# Design review of an antibody Fv against a GCN5-related N-acetyltransferase

Target, a GCN5-related N-acetyltransferase from Eggerthellaceae: MTCDPSTPTIREATQQDAAAIARLAEDAGMGTLTPRGTSYVALDGDRIVGFIRIVEAEGDRYVSPIVVDPQARRLGVGRALMQDARTRYGALLFVARGPAVPFYTALGCEQVERERISPDLGEDCDTCPDFAACRPVPMIYR

Starting heavy and light variable domains: VH: QVQLKQSDAELVKPGASVKISCKASGYNFTDRAMHWVKQKPEQGLDWIGYIYPKNDKTKYNEKFKDKVTLTADKSSSTASMHLNSLTSEDSAVYFCKRYIKDELYWGQGTTLTVSS VL: DILMTQSHKFMSTSVGDRVSITCKASQDVYRTLAWYQQKPGRSPKVLIYSASNRNTGVPDRFTGSGSGTDFTLTISNVQSEDLTDYFCQQSVPWPTTFGVGTKLELK

Here is the predicted structure of the unmutated complex.
């Protein structure tokens, strides 16, 4: 095991983090997040550079969503958030955007059938900003 | 054990309506979407849509949206598919199916014959 | 809609042989492809999910391969019970779509 000194610190979100989380979600094109699940923040020093929210549905755990600040986009923030959540919860289900599939595949995630994803989770392409880049792919991080 | 038991084969006249049911047992009916599939021998399978019994959310294949209505009855743990304005093109075997944990379960199928 | 094409409706083989059944998607479906076996009068049974993962209880003579648009189900050491129908399914966008099937029959 190697410890990268630039690896972000990850902790459960508190009420003080709510504004930063809301801003990250809005800047990523997501609306107001419902009060659901448990969020974890990635910190670079005192700055929140990303978050992940884990939602339980039907005995399964879902990443919904994961967001990394584009201006702090360094190698490893998304990986660190996913690995930390995997350690806490076991297997994680999610729906990736097509361009992100190579990232999740490299992390060791597998693709699953769309029917494996709860109707309460997952994106419908009919609601995306609709161009060829929006291709939702159901995945699991075992 | 999880079971999906479908209603018996139907023989109906063109223009009529029919209801095909799928009773779930061995598991909490509201916890998963129920999917429906149409199978014709030479045309393969078509996904029809799903109903989520928890909140009655539905999604339909555009191909079937004017033909099919999906419903769920929580008290009897039964999902139903209603087909209207039947034609010979509706003759097929219809399956309900459901993903439970890591396993996919299928009903036994219901054969619908629309006499032309 | 994504069209799933199985180029052979019928394939002839003998018990003990190795046979490969192909499936081609009209668009990239990544690795989100399943293979089903269906015997007459029965509901489909999942053999392979995620392009190459065998479902629980499926003999290791069944092997899935491929990604993107080109997929193959290979059956080594064909058994008499394997002489039935096989089809693929993509599950990336709605609607999920199926190949029309390949019937494996005795030479």
């Amino acid at each position: 095991m190697t410890c990268d000194p630039s690896t972000p610190t990850i902790r459960e979100a508190t009420q003080q983090d709510a504004a930063a989380i809301a801003r990250l979600a809005e800047d990523a094109g997501m609306g107001t997040l419902t009060p659901r699940g448990t969020s974890y923040v990635a910190l670079d020093g005192d700055r929140i550079v990303g978050f992940i929210r884990i939602v339980e549905a039907e005995g399964d755990r879902y990443v919904s969503p994961i967001v990394v600040d584009p201006q702090a986009r360094r190698l490893g923030v998304g990986r660190a958030l996913m690995q930390d959540a995997r350690t806490r919860y076991g297997a994680l289900l999610f729906v990736a955007r097509g361009p992100a599939v190579p990232f999740y595949t490299a992390l060791g995630c597998e693709q699953v059938e769309r029917e494996r994803i709860s109707p309460d989770l997952g994106e419908d392409c009919d609601t995306c900003p609709d161009f060829a880049a929006c291709r939702p792919v159901p995945m699991i991080y075992r | 054990q999880v079971q999906l038991k479908q209603s018996d084969a139907e023989l109906v006249k063109p223009g009529a309506s029919v209801k095909i049911s799928c009773k779930a047992s061995g598991y909490n009916f509201t916890d998963r979407a129920m999917h429906w599939v149409k199978q014709k021998p030479e045309q393969g399978l078509d996904w029809i849509g799903y109903i989520y019994p928890k909140n009655d959310k539905t999604k339909y294949n555009e191909k079937f949206k004017d033909k099919v209505t999906l419903t769920a009855d929580k008290s009897s743990s039964t999902a139903s598919m209603h087909l209207n304005s039947l034609t010979s093109e509706d003759s097929a075997v219809y399956f309900c199916k459901r993903y439970i944990k890591d396993e996919l379960y299928w009903g036994q199928g219901t054969t619908l014959t629309v006499s032309s | 809609d994504i069209l799933m094409t199985q180029s052979h409706k019928f394939m002839s083989t003998s018990v003990g042989d190795r046979v490969s059944i192909t499936c081609k998607a009209s668009q990239d479906v990544y690795r989100t492809l399943a293979w089903y076996q269906q015997k007459p009068g029965r509901s489909p049974k999942v053999l392979i999910y995620s392009a190459s993962n065998r479902n629980t209880g499926v003999p290791d003579r069944f092997t899935g391969s491929g990604s993107g648009t080109d997929f193959t189900l290979t059956i080594s050491n064909v058994q008499s019970e394997d002489l039935t129908d096989y089809f693929c399914q993509q599950s990336v966008p709605w609607p999920t779509t199926f190949g029309v099937g390949t019937k494996l029959e005795l030479k």

The site centred on the target's acid-rich stretch from Gln111 to Asp124, including the helical Arg114, Glu115 and Arg116. The heavy chain also reached target Glu58 and Asp60, and the light chain reached target Val101 and Val137. Numbering is sequential along each chain and follows no antibody scheme.

All structures and binding effects here were computed and await experimental confirmation. Each variant was built on and compared with the template, the best design up to that point.

## Heavy R32K, heavy Y52R and light W94Y

Predicted binding with heavy R32K, heavy Y52R and light W94Y resembled that of the starting design, which remained the template. Heavy Arg52 replaced tyrosine's hydrogen bonds to target Glu58 and Asp120 with salt bridges, but heavy Lys54 lost its bridge to Asp120. Heavy Lys32 still paired with target Asp60, and light Tyr94 still lay against target Arg114. Gains and losses may have cancelled.

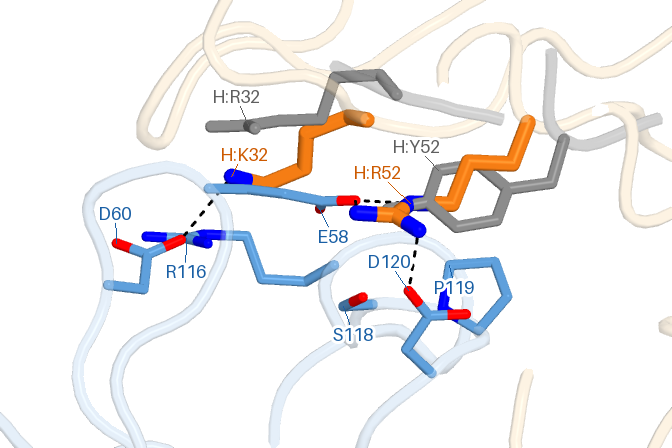
Heavy Y52R and R32K, with old side chains gray and new ones orange, beside target Glu58, Asp60 and Asp120 in blue. Here and below, any dashes link polar atoms that lie close in one sampled model; the text follows the consensus of the predictions, so the two can differ.

## Heavy Y52R, light Y30F and light V92Y

If tested, heavy Y52R with light Y30F and V92Y was expected to come out far behind the template. Heavy Tyr52 had hydrogen-bonded to target acids, light Tyr30 had rested on target Val101, Arg135 and Val137, and light Val92's backbone had bonded to target Arg114. The variant could not be placed reliably, leaving the cause unresolved.

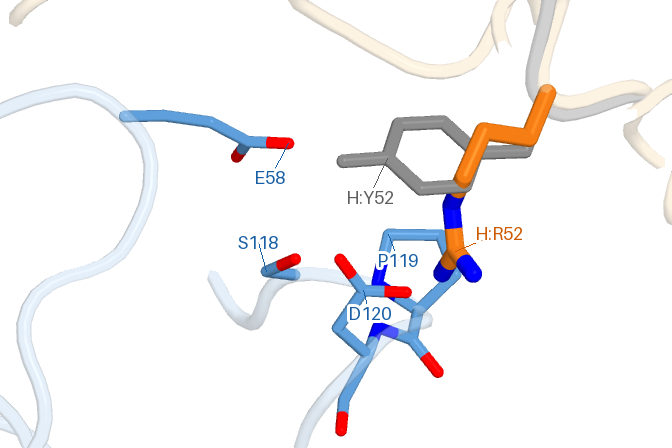
Heavy Y52R, overlaid on the template's pose, near target Glu58, Pro119 and Asp120.

## Heavy Y50I, heavy Y52I and light Y49H

The variant with heavy Y50I, heavy Y52I and light Y49H showed much poorer predicted binding. Both heavy tyrosines had pressed against target Pro119, while light framework Tyr49 only grazed target Glu113 and Arg142. Aromatic faces suit proline rings, so isoleucine may have fitted badly, but no dependable structure emerged to check this.

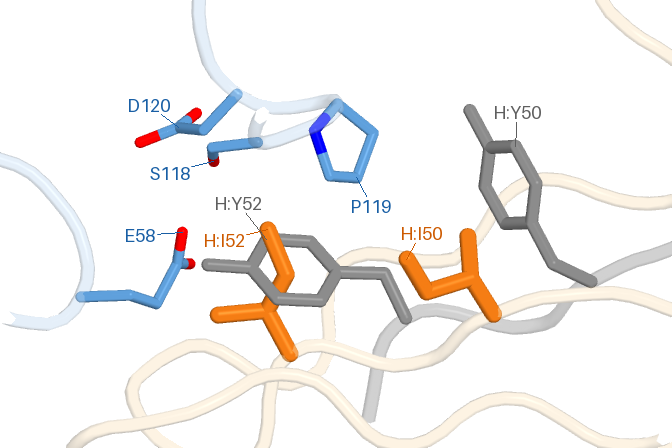
Heavy Y52I and Y50I beside target Glu58, Pro119 and Asp120.

## Heavy D31E

Computed binding by the heavy D31E variant resembled that of the template, which was retained. Aspartate and the longer glutamate both merely brushed target Glu58, consistent with a peripheral position.

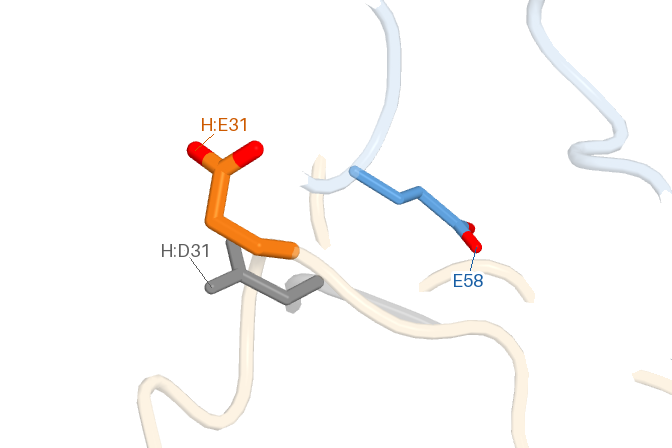
Heavy D31E beside target Glu58.

## Heavy Y99V, light Q89F and light S91N

Heavy Y99V with light Q89F and S91N was predicted to fall far behind the template. Heavy Tyr99 had hydrogen-bonded to target Glu113 and leaned on Glu115 and Arg116. Light Ser91 had paired backbones with target Arg114, and light Gln89 had skimmed target Glu115. Reshaping this polar centre may have spoiled the fit, although the new arrangement was uncertain.

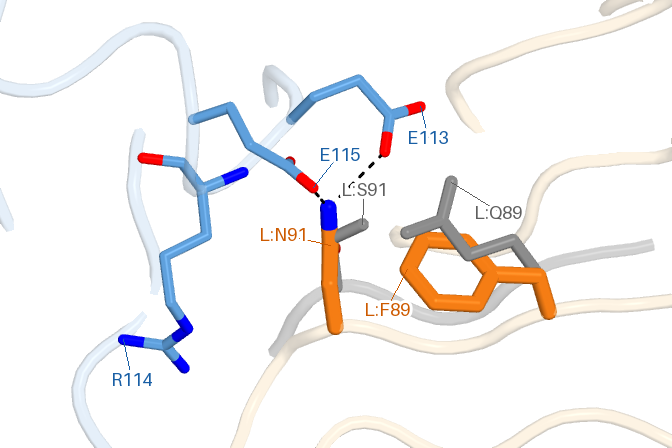
Light S91N and Q89F near target Glu113, Arg114 and Glu115.

## Heavy H35R, heavy Y99Q and light D28W

Combining heavy H35R, heavy Y99Q and light D28W gave much poorer modelled binding. Heavy His35 and Tyr99 had both sat against target Glu115, whereas light Asp28 scarcely met target Arg135. Exchanging those rings for flexible chains may have loosened the packing, but no substitution was isolated and no trustworthy complex resulted.

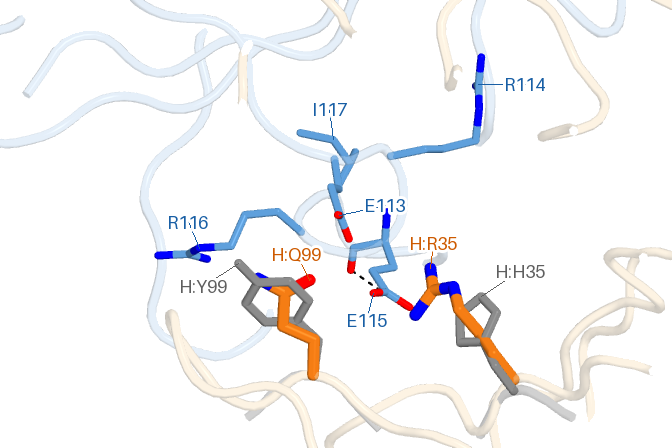
Heavy Y99Q and H35R with target Glu113 through Ile117.

## Heavy R32K

Predicted binding by the heavy R32K variant surpassed that of the template, and the substitution was carried forward. Lysine kept the salt bridge to target Asp60, gave up arginine's hydrogen bond to the Glu58 backbone, and sat near the target's like-charged Arg116. Heavy Asn55 replaced heavy Tyr52 as a hydrogen-bond partner of target Asp120. These contacts did not clearly explain the gain.

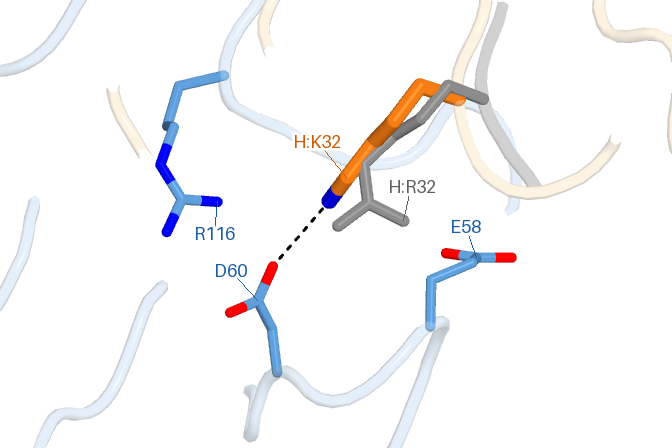
Heavy R32K among target Glu58, Asp60 and Arg116.

## Heavy Y52R

In a test, heavy Y52R alone was expected to land far behind the template. Tyrosine had hydrogen-bonded to target Glu58 and covered Pro119 and Asp120; the arginine variant had no reliable placement. Although arginine had formed salt bridges in the first variant, complementary charge apparently made a poor exchange for the ring's fit.

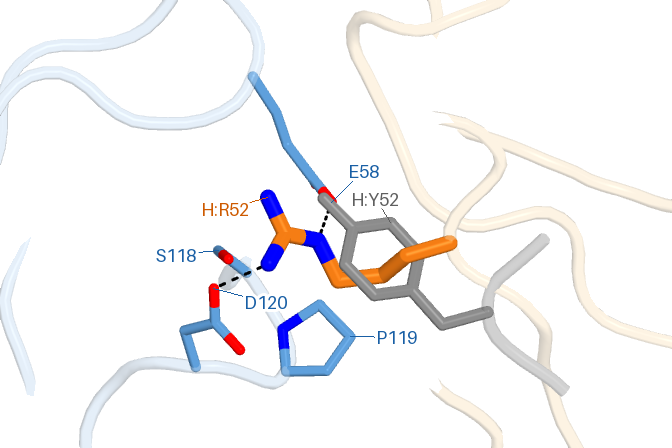
Heavy Y52R near target Glu58, Pro119 and Asp120.

## Heavy D31N

The heavy D31N variant showed essentially unchanged predicted binding and was not adopted. Asparagine rested against target Glu58, as aspartate did in this template. Removing a negative charge beside that acid brought no net benefit, perhaps because heavy Lys54 also lost its salt bridge to it.

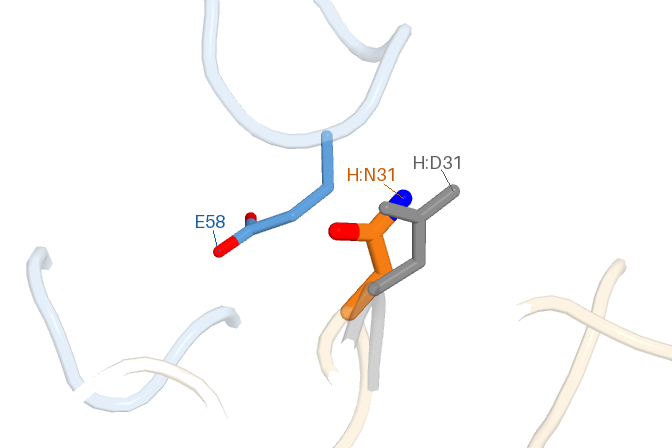
Heavy D31N beside target Glu58.

## Light Y30V

Modelled binding by the light Y30V variant trailed that of the template by a wide margin. Tyrosine had spanned target Gly98, Val101 and Val137, whereas valine met Gln111 instead. Light Asp28 also lost its backbone hydrogen bond to target Arg135. Valine, though hydrophobic, was probably too short to cover this nonpolar patch.

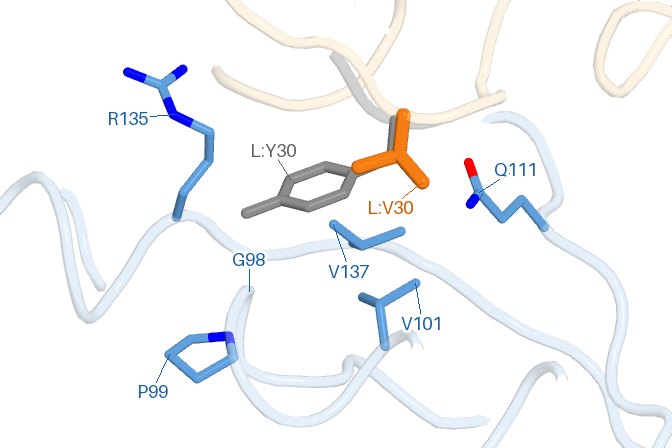
Light Y30V with target Gly98, Val101, Gln111 and Val137.

## Heavy K54Y, light R31Q and light A34N

Heavy K54Y with light R31Q and A34N was predicted to come out far behind the template. Heavy Lys54 had formed salt bridges with target Glu58 and Asp120, light Arg31 had held target Gln111, and light Ala34 had hardly reached target Glu113. Losing positive charge against an acidic site was a plausible cause, but the complex could not be modelled confidently.

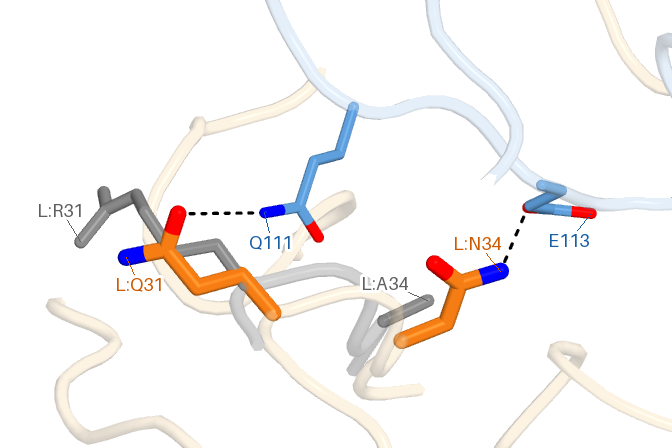
Light R31Q and A34N near target Gln111 and Glu113.

## Light T32L, S50N and Q89K

The light T32L, S50N and Q89K variant showed much poorer computed binding. Light Thr32 and Ser50 had hydrogen-bonded to target Gln111, and light Gln89 to target Glu115. Longer side chains may have crowded this region, although no credible structure was available to show it.

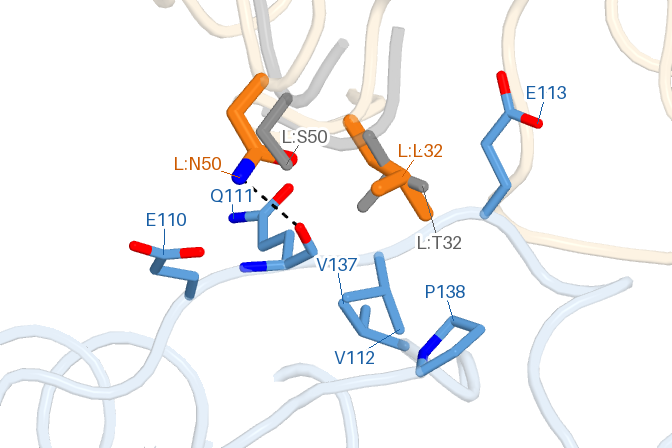
Light T32L and S50N near target Gln111, Val112 and Glu113.

## Light W94Y

Predicted binding by the light W94Y variant exceeded that of the template, so it joined heavy R32K. Tyrosine preserved the packing against target Arg114, a good partner for aromatic rings, but lacked tryptophan's hydrogen bond to target Glu123. Heavy Lys59 lost its bridge to target Asp126, and light Thr32 its backbone bond to target Gln111. The contacts left the improvement unexplained.

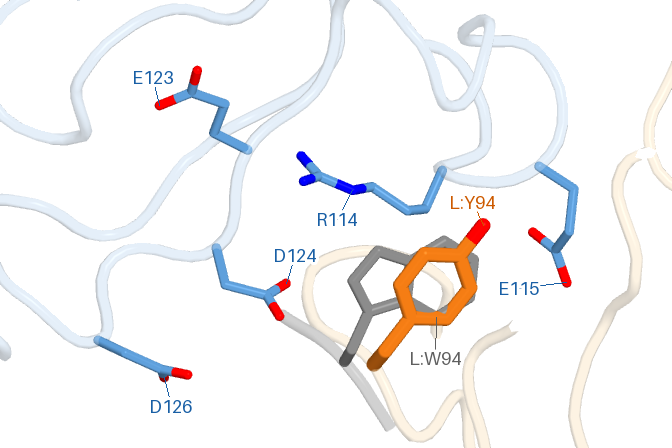
Light W94Y with target Arg114, Glu123 and Asp126.

## Heavy K97I

If tested, heavy K97I was expected to fall far behind the template. Lysine had formed a salt bridge with target Glu115, which isoleucine could not supply. The variant's position was uncertain, but leaving that central acid without its countercharge was the likely cost.

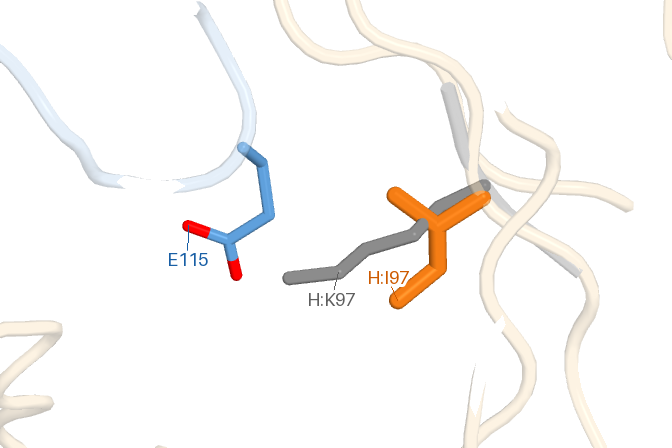
Heavy K97I, overlaid on the template's pose, beside target Glu115.

## Heavy D31E, heavy Y52R and light V92Y

The variant with heavy D31E, heavy Y52R and light V92Y showed much poorer predicted binding. Heavy Asp31 and Tyr52 had both contacted target Glu58, while light Val92 lay at the fringe of target Arg114 and Pro136 through Pro138. No dependable complex emerged. Y52R was suspect from its solo result, though the bulk of light Tyr92 may also have hurt.

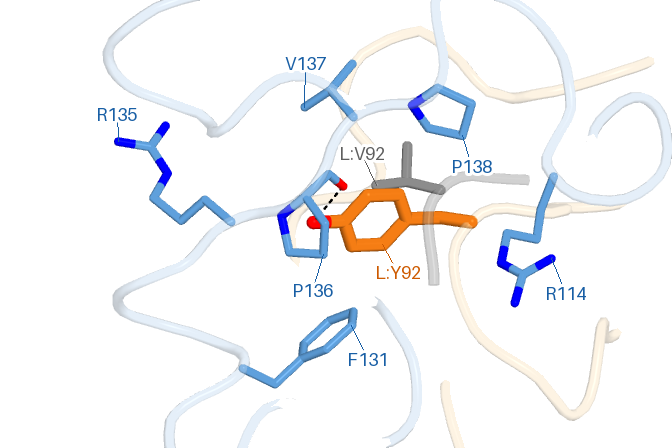
Light V92Y near target Arg114, Pro136, Val137 and Pro138.

## Heavy D31E, light T32V and light P93L

Computed binding with heavy D31E, light T32V and light P93L surpassed that of the template, and all three were kept. Heavy Glu31 stayed against target Glu58. Light Val32 settled against target Glu113, which threonine had only brushed, and light Leu93 reached target Pro136, where proline had made no steady contact. The added light-chain packing plausibly helped, but no variant isolated it.

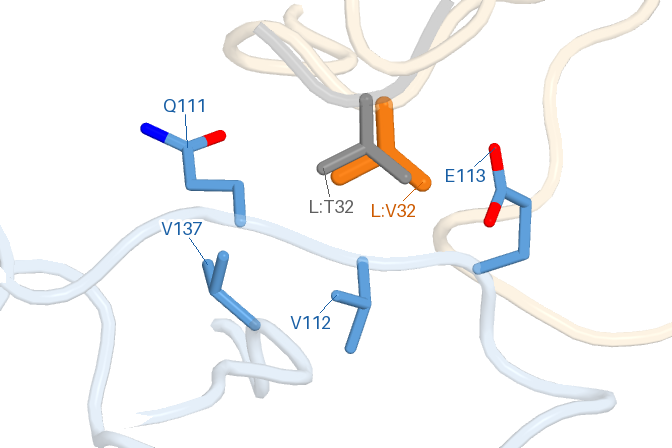
Light T32V near target Gln111, Val112, Glu113 and Val137.

## The resulting design and what the target favored

The best design carried heavy D31E and R32K with light T32V, P93L and W94Y. Its predicted binding was far better than that of the starting design, with moderate confidence in the modelled interface.

Final sequence: VH: QVQLKQSDAELVKPGASVKISCKASGYNFTEKAMHWVKQKPEQGLDWIGYIYPKNDKTKYNEKFKDKVTLTADKSSSTASMHLNSLTSEDSAVYFCKRYIKDELYWGQGTTLTVSS VL: DILMTQSHKFMSTSVGDRVSITCKASQDVYRVLAWYQQKPGRSPKVLIYSASNRNTGVPDRFTGSGSGTDFTLTISNVQSEDLTDYFCQQSVLYPTTFGVGTKLELK

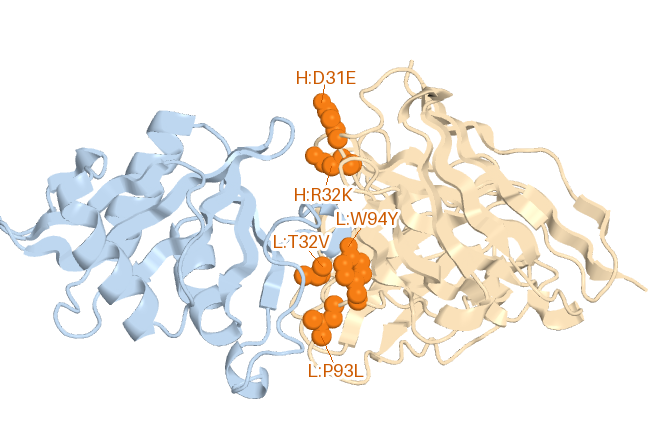
The whole final complex, with the target pale blue, the binder pale orange and the substituted side chains as orange spheres.

The predictions favored charged and aromatic side chains working together. Heavy lysines met the target's acids: Lys97 at Glu115, Lys32 at Asp60, Lys54 at Glu58 and Asp120, and Lys59 at Asp124. Heavy Asp102 paired with target Arg116 and Arg142. Single substitutions supported lysine at heavy 32 and 97, and tyrosine at heavy 52 over target Pro119, light 30 over target Val101 and Val137, and light 94 against target Arg114.

Evidence from combinations, and so less certain, favored keeping heavy Tyr50, Tyr99 and His35 and the small light Ser50 and Ser91, with compact valine at light 32 and leucine at light 93. Heavy 31 tolerated aspartate, glutamate or asparagine. The predictions argued against trading heavy Tyr52 for arginine, shortening light Tyr30, making heavy Lys97 nonpolar and, more tentatively, adding bulk at light 89 or 92.